# Mutating a minibinder against prefoldin subunit beta

The target is prefoldin subunit beta: MAENKLPEQQILMQFQAYQEQLQSILLQKENLRMQTLEMEKALEELEASKEKTAFKIVGPIMIKKTVDEIRTEMKERKESYELRVKTLNAAEERVSKKLKEMEDEIRKLVGK

The starting binder is: DEEAEAIARFRAAFAKVIEAIAKNPSNDILESLVKELTPQAEQILKSLNDGQGRRRMRSALRTLRFLERLLDD

Backbone model:
Amino acid sequence: MAENKLPEQQILMQFQAYQEQLQSILLQKENLRMQTLEMEKALEELEASKEKTAFKIVGPIMIKKTVDEIRTEMKERKESYELRVKTLNAAEERVSKKLKEMEDEIRKLVGK
Amino acid sequence: DEEAEAIARFRAAFAKVIEAIAKNPSNDILESLVKELTPQAEQILKSLNDGQGRRRMRSALRTLRFLERLLDD
């Protein structure tokens, strides 16, 4: 891979690189989805407990906070994750389109 | 390490597929090479624990499966 002497080799290497990029995007989206679900579940349990305070873990420490503070922070973080997912969706669309274009290029290489 | 040797062998064989495409071989030769490599990639992926290595092998497998479909048509 350090030395690429053939145009066909360059196309296939780029194709594989875009495939790896797509896999990375999909993994990042899944991780964000899982974190969002965990936050939603934690909030549901907090509301059901009817407690007025809970603890937020910040690195090596735990900080006591009201349920209202936790709710606000979780909602803001969920919105941030949703925005990041939208950015990843746009990137996914661009990479997928490029991959389809490269499939056409590879088809021509093999069809010769 | 047995895993490392299998990966190295697979990569050397995959380079031959790339060279074959560049030389414009018959579809039968290219198809034979691709069909030989696909199960090797699947076997390596089944045992591979390294996240980056898994991503690269999955990409190679998708490329081989794409070529296989293309050559069948």

Every structure and outcome here comes from computation, and none from a laboratory measurement.

## 1. Asparagine 24 to tryptophan

What does mutating the binder's asparagine 24 to tryptophan do to binding? It impairs predicted binding, so the starting binder remains the working design. This loop position gains a large aromatic ring, but neither version is placed reliably on the target, so contacts cannot explain the drop.

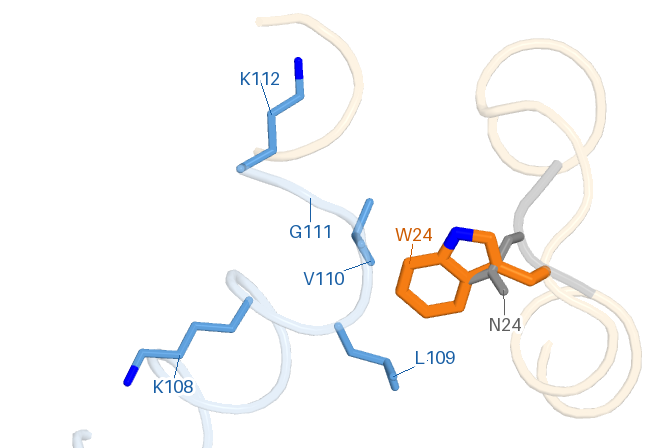
Asparagine 24 to tryptophan, with the old side chain gray, the new one orange and target residues Lys108 to Lys112 blue. Only one of the repeated predictions is pictured each time, with dashes for its possible hydrogen bonds; only those that persist from model to model count as bonds in the text.

## 2. Phenylalanine 66 to tyrosine, leucine 70 to tyrosine

If the binder carried both mutations, would binding get stronger? No, it is predicted to weaken instead. Helix 3 gains two hydroxyl-bearing rings, but there is still no dependable model of the complex to interpret.

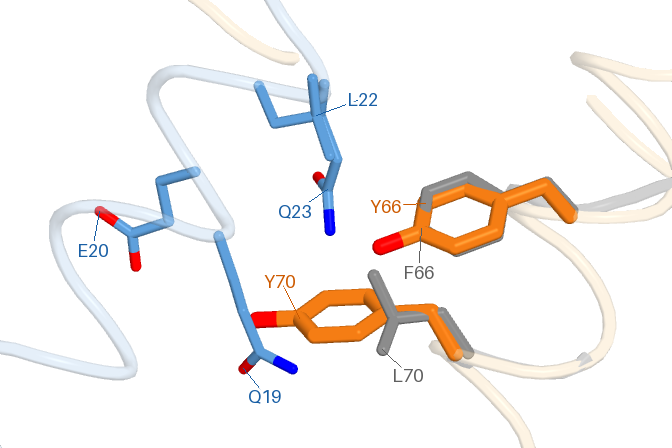
Phenylalanine 66 to tyrosine and leucine 70 to tyrosine near target Gln19, Glu20, Leu22 and Gln23, with the old binder overlaid on the new pose.

## 3. Lysine 35 to glycine, arginine 55 to valine, arginine 58 to lysine

Does this mutant retain, exceed or fall short of the working design's binding? It exceeds it in the prediction, and all three mutations carry forward.

The binder now has a defined position. On helix 3, Val55 rests against target Glu20, Gln23, Ser24 and Leu27, and Lys58 meets target Gln23. Gly35, in helix 2, makes no consistent contact. Compact, nonpolar valine may fit beside the target's Leu27 better than charged arginine, though no mutation is tested alone.

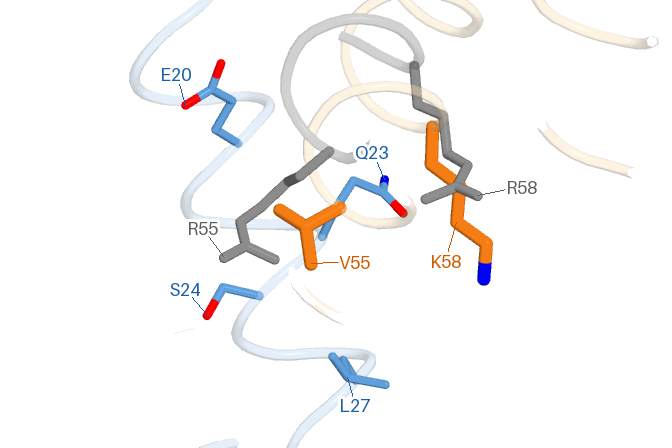
Arginine 55 to valine and arginine 58 to lysine, with target Glu20, Gln23, Ser24 and Leu27.

## 4. Phenylalanine 14 to tyrosine, lysine 58 to arginine

Is this mutant better, worse or tied? It is a predicted tie, and neither mutation is kept. On helix 1, Tyr14 preserves the packing against target Gln16 and adds a hydrogen bond to it. Arg58 touches target Gln23 as lysine does. Binder Ser59 trades a hydrogen bond to the backbone of target Gln19 for one to Gln16. The new bonds may merely offset those given up, including bonds to water.

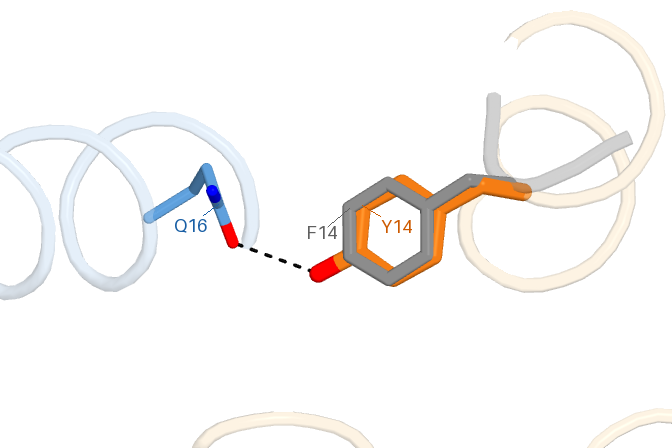
Phenylalanine 14 to tyrosine beside target Gln16.

## 5. Alanine 60 to methionine

Would skipping this mutation mean missing a better binder? Yes, predicted binding improves greatly, and Met60 joins the working design.

Both side chains only graze target Gln16 from helix 3, so direct contact does not explain the gain. Nearby, binder Ser59 exchanges hydrogen bonds to the backbone of target Gln19 and Glu20 for one to Gln16. Binder Arg62 gains packing against target Gln19, while Val55 loses target Glu20. Methionine may adjust how the helix sits.

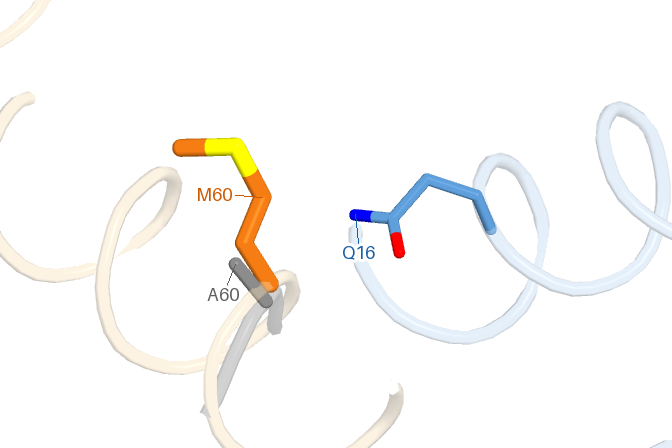
Alanine 60 to methionine beside target Gln16.

## 6. Serine 59 to histidine

Does this mutant bind better or worse than the working design? Far worse, by prediction. Binder Ser59 hydrogen-bonds to target Gln16 and nestles against Gln19 and Glu20, whereas the mutant has no reliable placement. The histidine ring is probably too bulky for this close approach.

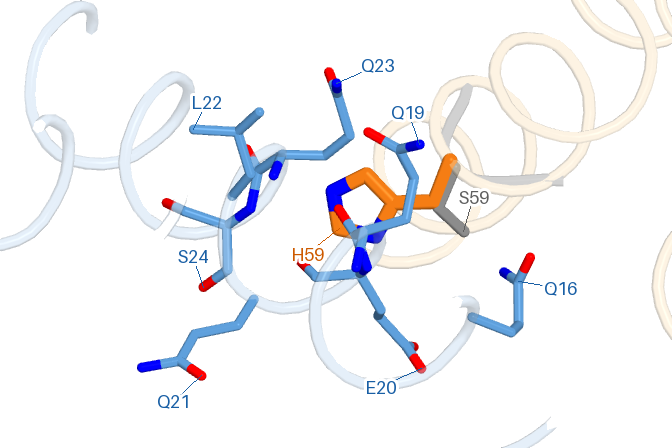
Serine 59 to histidine, overlaid on the earlier pose, with target Gln16 and Gln19 to Ser24.

## 7. Phenylalanine 14 to glutamate, alanine 22 to methionine, phenylalanine 66 to leucine

What do these mutations do to binding? They severely impair it in the model. In the working design, Phe14 touches target Gln16, Ala22 on helix 1 meets target Glu8 and Gln9, and Phe66 lies against target Phe15, Glu103 and Ile106. The mutant no longer docks convincingly. Losing two rings, adding a charge or crowding alanine's site could each contribute.

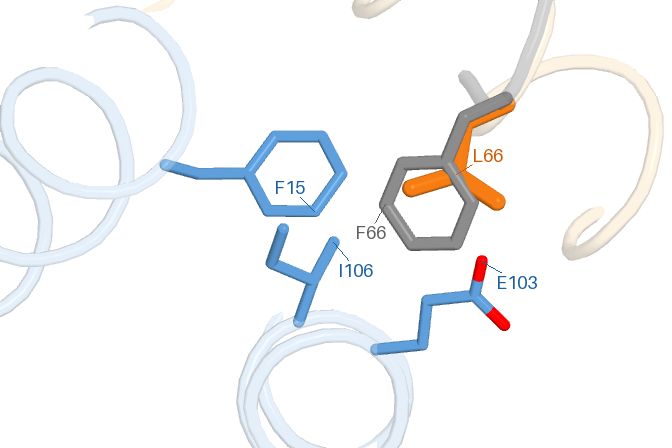
Phenylalanine 66 to leucine, with target Phe15, Glu103 and Ile106.

## 8. Arginine 56 to asparagine

Would this mutation strengthen binding? No, computed binding weakens sharply. Arg56, on helix 3, forms a salt bridge with target Glu20, and with asparagine the binder's position becomes uncertain. A short, neutral side chain cannot make that charge pair, which suggests the pair is an anchor.

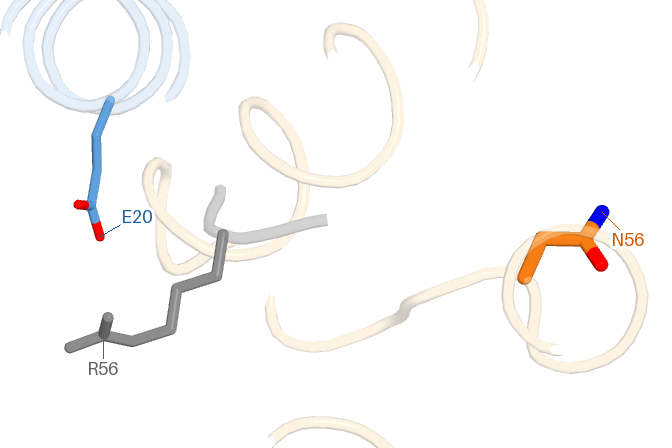
Arginine 56 to asparagine, overlaid on the earlier pose, with target Glu20.

## 9. Asparagine 27 to glutamate

Does this mutant retain, exceed or fall short of the working design's binding? It roughly retains the predicted binding and is not adopted. The binder's loop residue Asn27 has no lasting target contact, while Glu27 forms a salt bridge with target Lys112. That pair may be too exposed to water to add much.

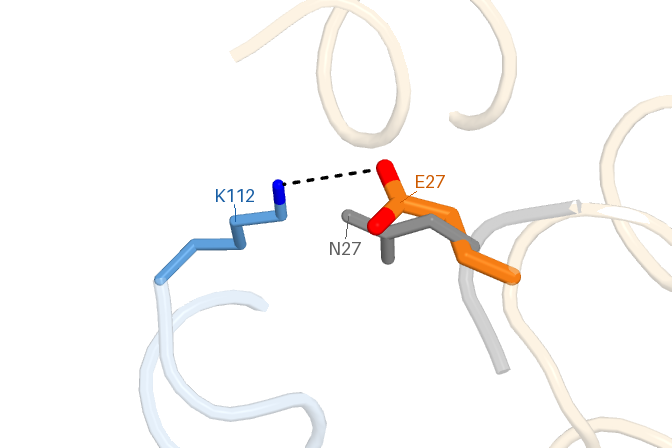
Asparagine 27 to glutamate beside target Lys112.

## 10. Leucine 70 to tyrosine

Is this mutant better, worse or tied? It is predicted to be far worse. Leu70, on helix 3, lies against target Arg107 and Lys112. Tyrosine keeps only the Arg107 contact, and binder Arg62 loses its packing against target Gln19. The larger, more polar ring may push the helix out of place.

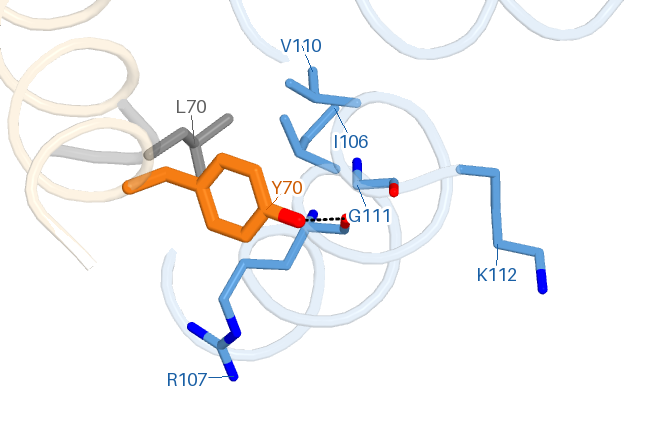
Leucine 70 to tyrosine, with target Ile106, Arg107, Val110, Gly111 and Lys112.

## 11. Isoleucine 18 to leucine, glutamate 19 to lysine

Would skipping this pair mean missing a better binder? Yes, modelled binding improves, and both helix 1 mutations carry forward.

Leu18 contacts target Leu12 as isoleucine does, and binder residue 19 only brushes target Gln9 in either form. The new contacts lie elsewhere: binder Pro25 meets target Leu109, Leu70 reaches target Ile106, and the backbone of binder Asp73 hydrogen-bonds to target Lys112. A subtle repositioning is plausible, but neither mutation can take sole credit.

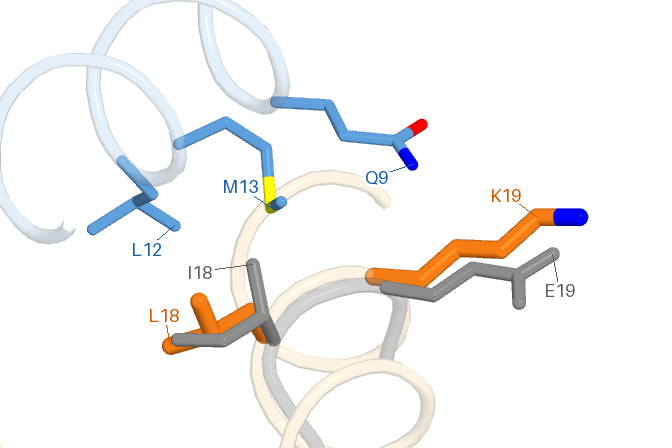
Isoleucine 18 to leucine and glutamate 19 to lysine, with target Gln9, Leu12 and Met13.

## 12. Methionine 57 to alanine, arginine 62 to asparagine

Does this helix 3 mutant bind better or worse than the working design? Predicted binding drops steeply. Arg62 both hydrogen-bonds to and lies along target Gln19, whereas Asn62 only skims Gln19 and Gln23. Binder Pro25 loses target Leu109 and Val110. New salt bridges, from binder Arg11 to target Glu20 and from binder Asp73 to target Arg107, do not compensate. Residue 57 has no regular target contact in either form, but methionine may support the binder's fold.

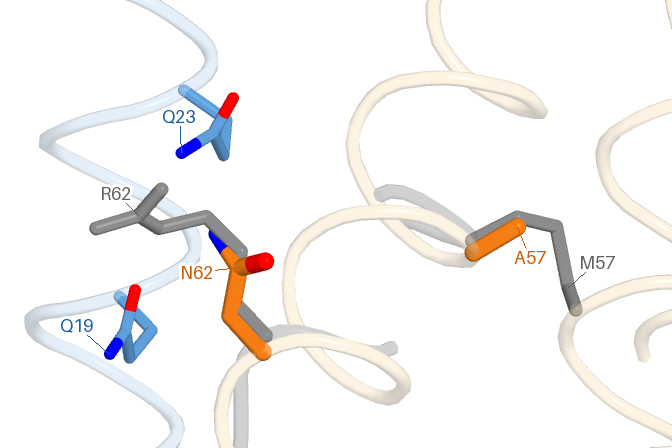
Arginine 62 to asparagine and methionine 57 to alanine, with target Gln19 and Gln23.

## 13. Alanine 6 to threonine, asparagine 27 to arginine

What does this pair do to binding? It impairs computed binding. Neither position, in helix 1 or the loop, holds a target contact before or after. Binder Leu18 gains target Met13, but Leu70 loses target Ile106 and Lys112, and binder Asp73 loses its backbone hydrogen bond. Arg27 might repel the target's Lys112, although its effect is not isolated.

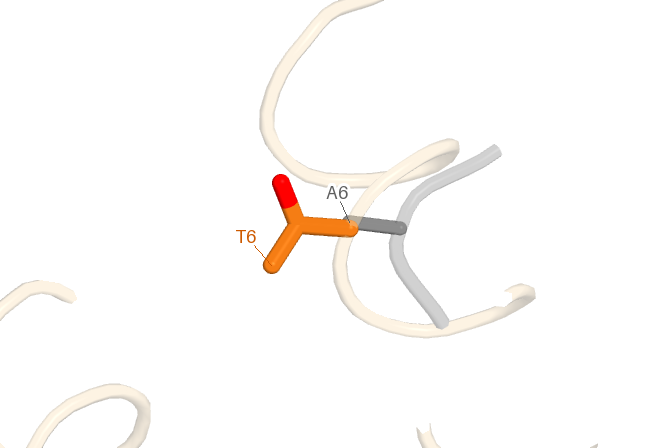
Alanine 6 to threonine, with no target residue close enough to draw.

## 14. Phenylalanine 14 to leucine, leucine 18 to glutamine, threonine 63 to serine

With these mutations, would binding get stronger? No, it is expected to weaken greatly, and the binder sits differently. Its residues 14 and 18 lose their contacts with target Gln16 and Leu12, respectively. On helix 3, Thr63 touches target Phe15 and hydrogen-bonds to Gln16, while Ser63 bonds to target Gln19 instead. The combined loss of nonpolar surface is a likely cause.

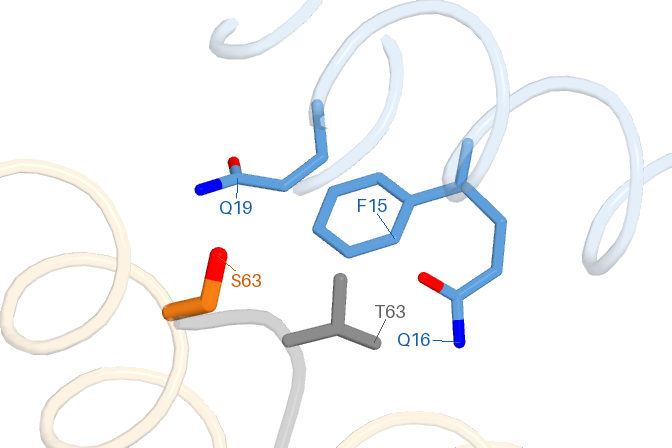
Threonine 63 to serine, with target Phe15, Gln16 and Gln19.

## 15. Aspartate 73 to tyrosine

Does this mutant retain, exceed or fall short of the working design's binding? It falls short in the prediction. The binder's last residue loses its backbone hydrogen bond to target Lys112, and tyrosine finds no stable partner. Binder Pro25 also loses target Leu109 and Val110, and Leu70 loses target Ile106. A bulky ring may unsettle this end of the interface.

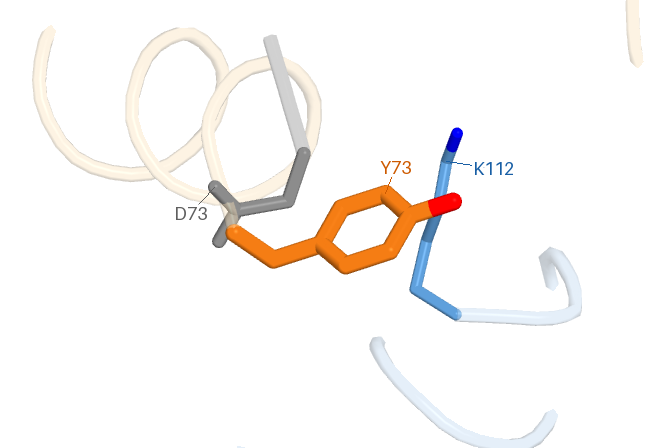
Aspartate 73 to tyrosine beside target Lys112.

## 16. Isoleucine 7 to valine, serine 59 to glycine, arginine 62 to asparagine

Is this mutant better, worse or tied? It is a computed tie, so the working design stays. Position 7, in helix 1, has no persistent target contact either way. Binder residues 59 and 62 give up their hydrogen bonds to target Gln16 and Gln19 and keep only glancing contacts, which leaves the tie unexplained. Since mutant 12 also has Asn62, its drop may owe more to losing Met57, or the other mutations here may compensate.

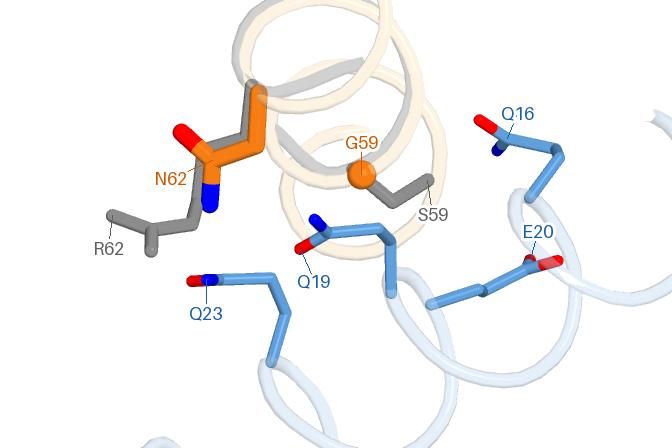
Serine 59 to glycine and arginine 62 to asparagine, with target Gln16, Gln19, Glu20 and Gln23.

## What this target wants

The best design is mutant 11, which includes the mutations of mutants 3 and 5 and is predicted to bind far better than the start.

Its sequence is: DEEAEAIARFRAAFAKVLKAIAKNPSNDILESLVGELTPQAEQILKSLNDGQGRVRMKSMLRTLRFLERLLDD

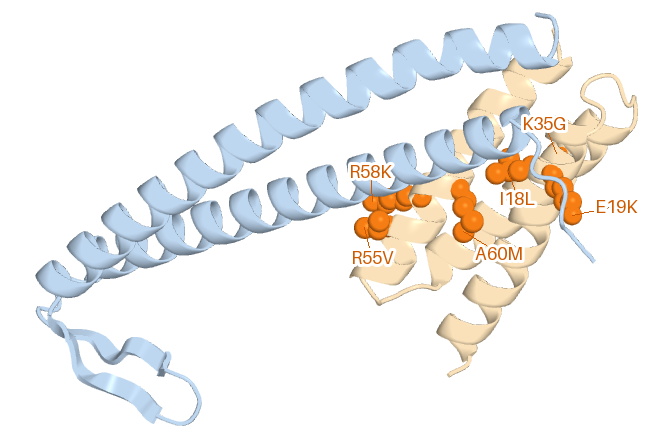
The final complex, with the target pale blue, the binder pale orange and side chains that differ from the start as orange spheres.

Along binder helix 3, the predictions favor a compact nonpolar residue at 55 beside target Leu27, arginine at 56 to pair with target Glu20, and a small residue at 59. They also favor methionine over alanine at 60, despite its faint contact. Binder Thr63 and Phe66 cover target Phe15, and aliphatic Leu70 fits against target Ile106 and Val110. Lysine or arginine appears acceptable at 58, and Arg62 is replaceable in at least one combination.

On helix 1, the favored design has an aromatic ring at 14 against target Gln16, with nonpolar Leu18 and Ile21 against target Leu12. Binder Pro25 and Asp73 hold the target's C-terminal end. The preferences at 14, 18, 55, 58, 63 and 66 rest on combined mutations and are less certain.

The predictions argue against bulky rings at 59, 70 and 73, removing the charge at 56, stripping several nonpolar contacts at once, and possibly shrinking Met57. An extra hydrogen bond or salt bridge does not by itself ensure better predicted binding.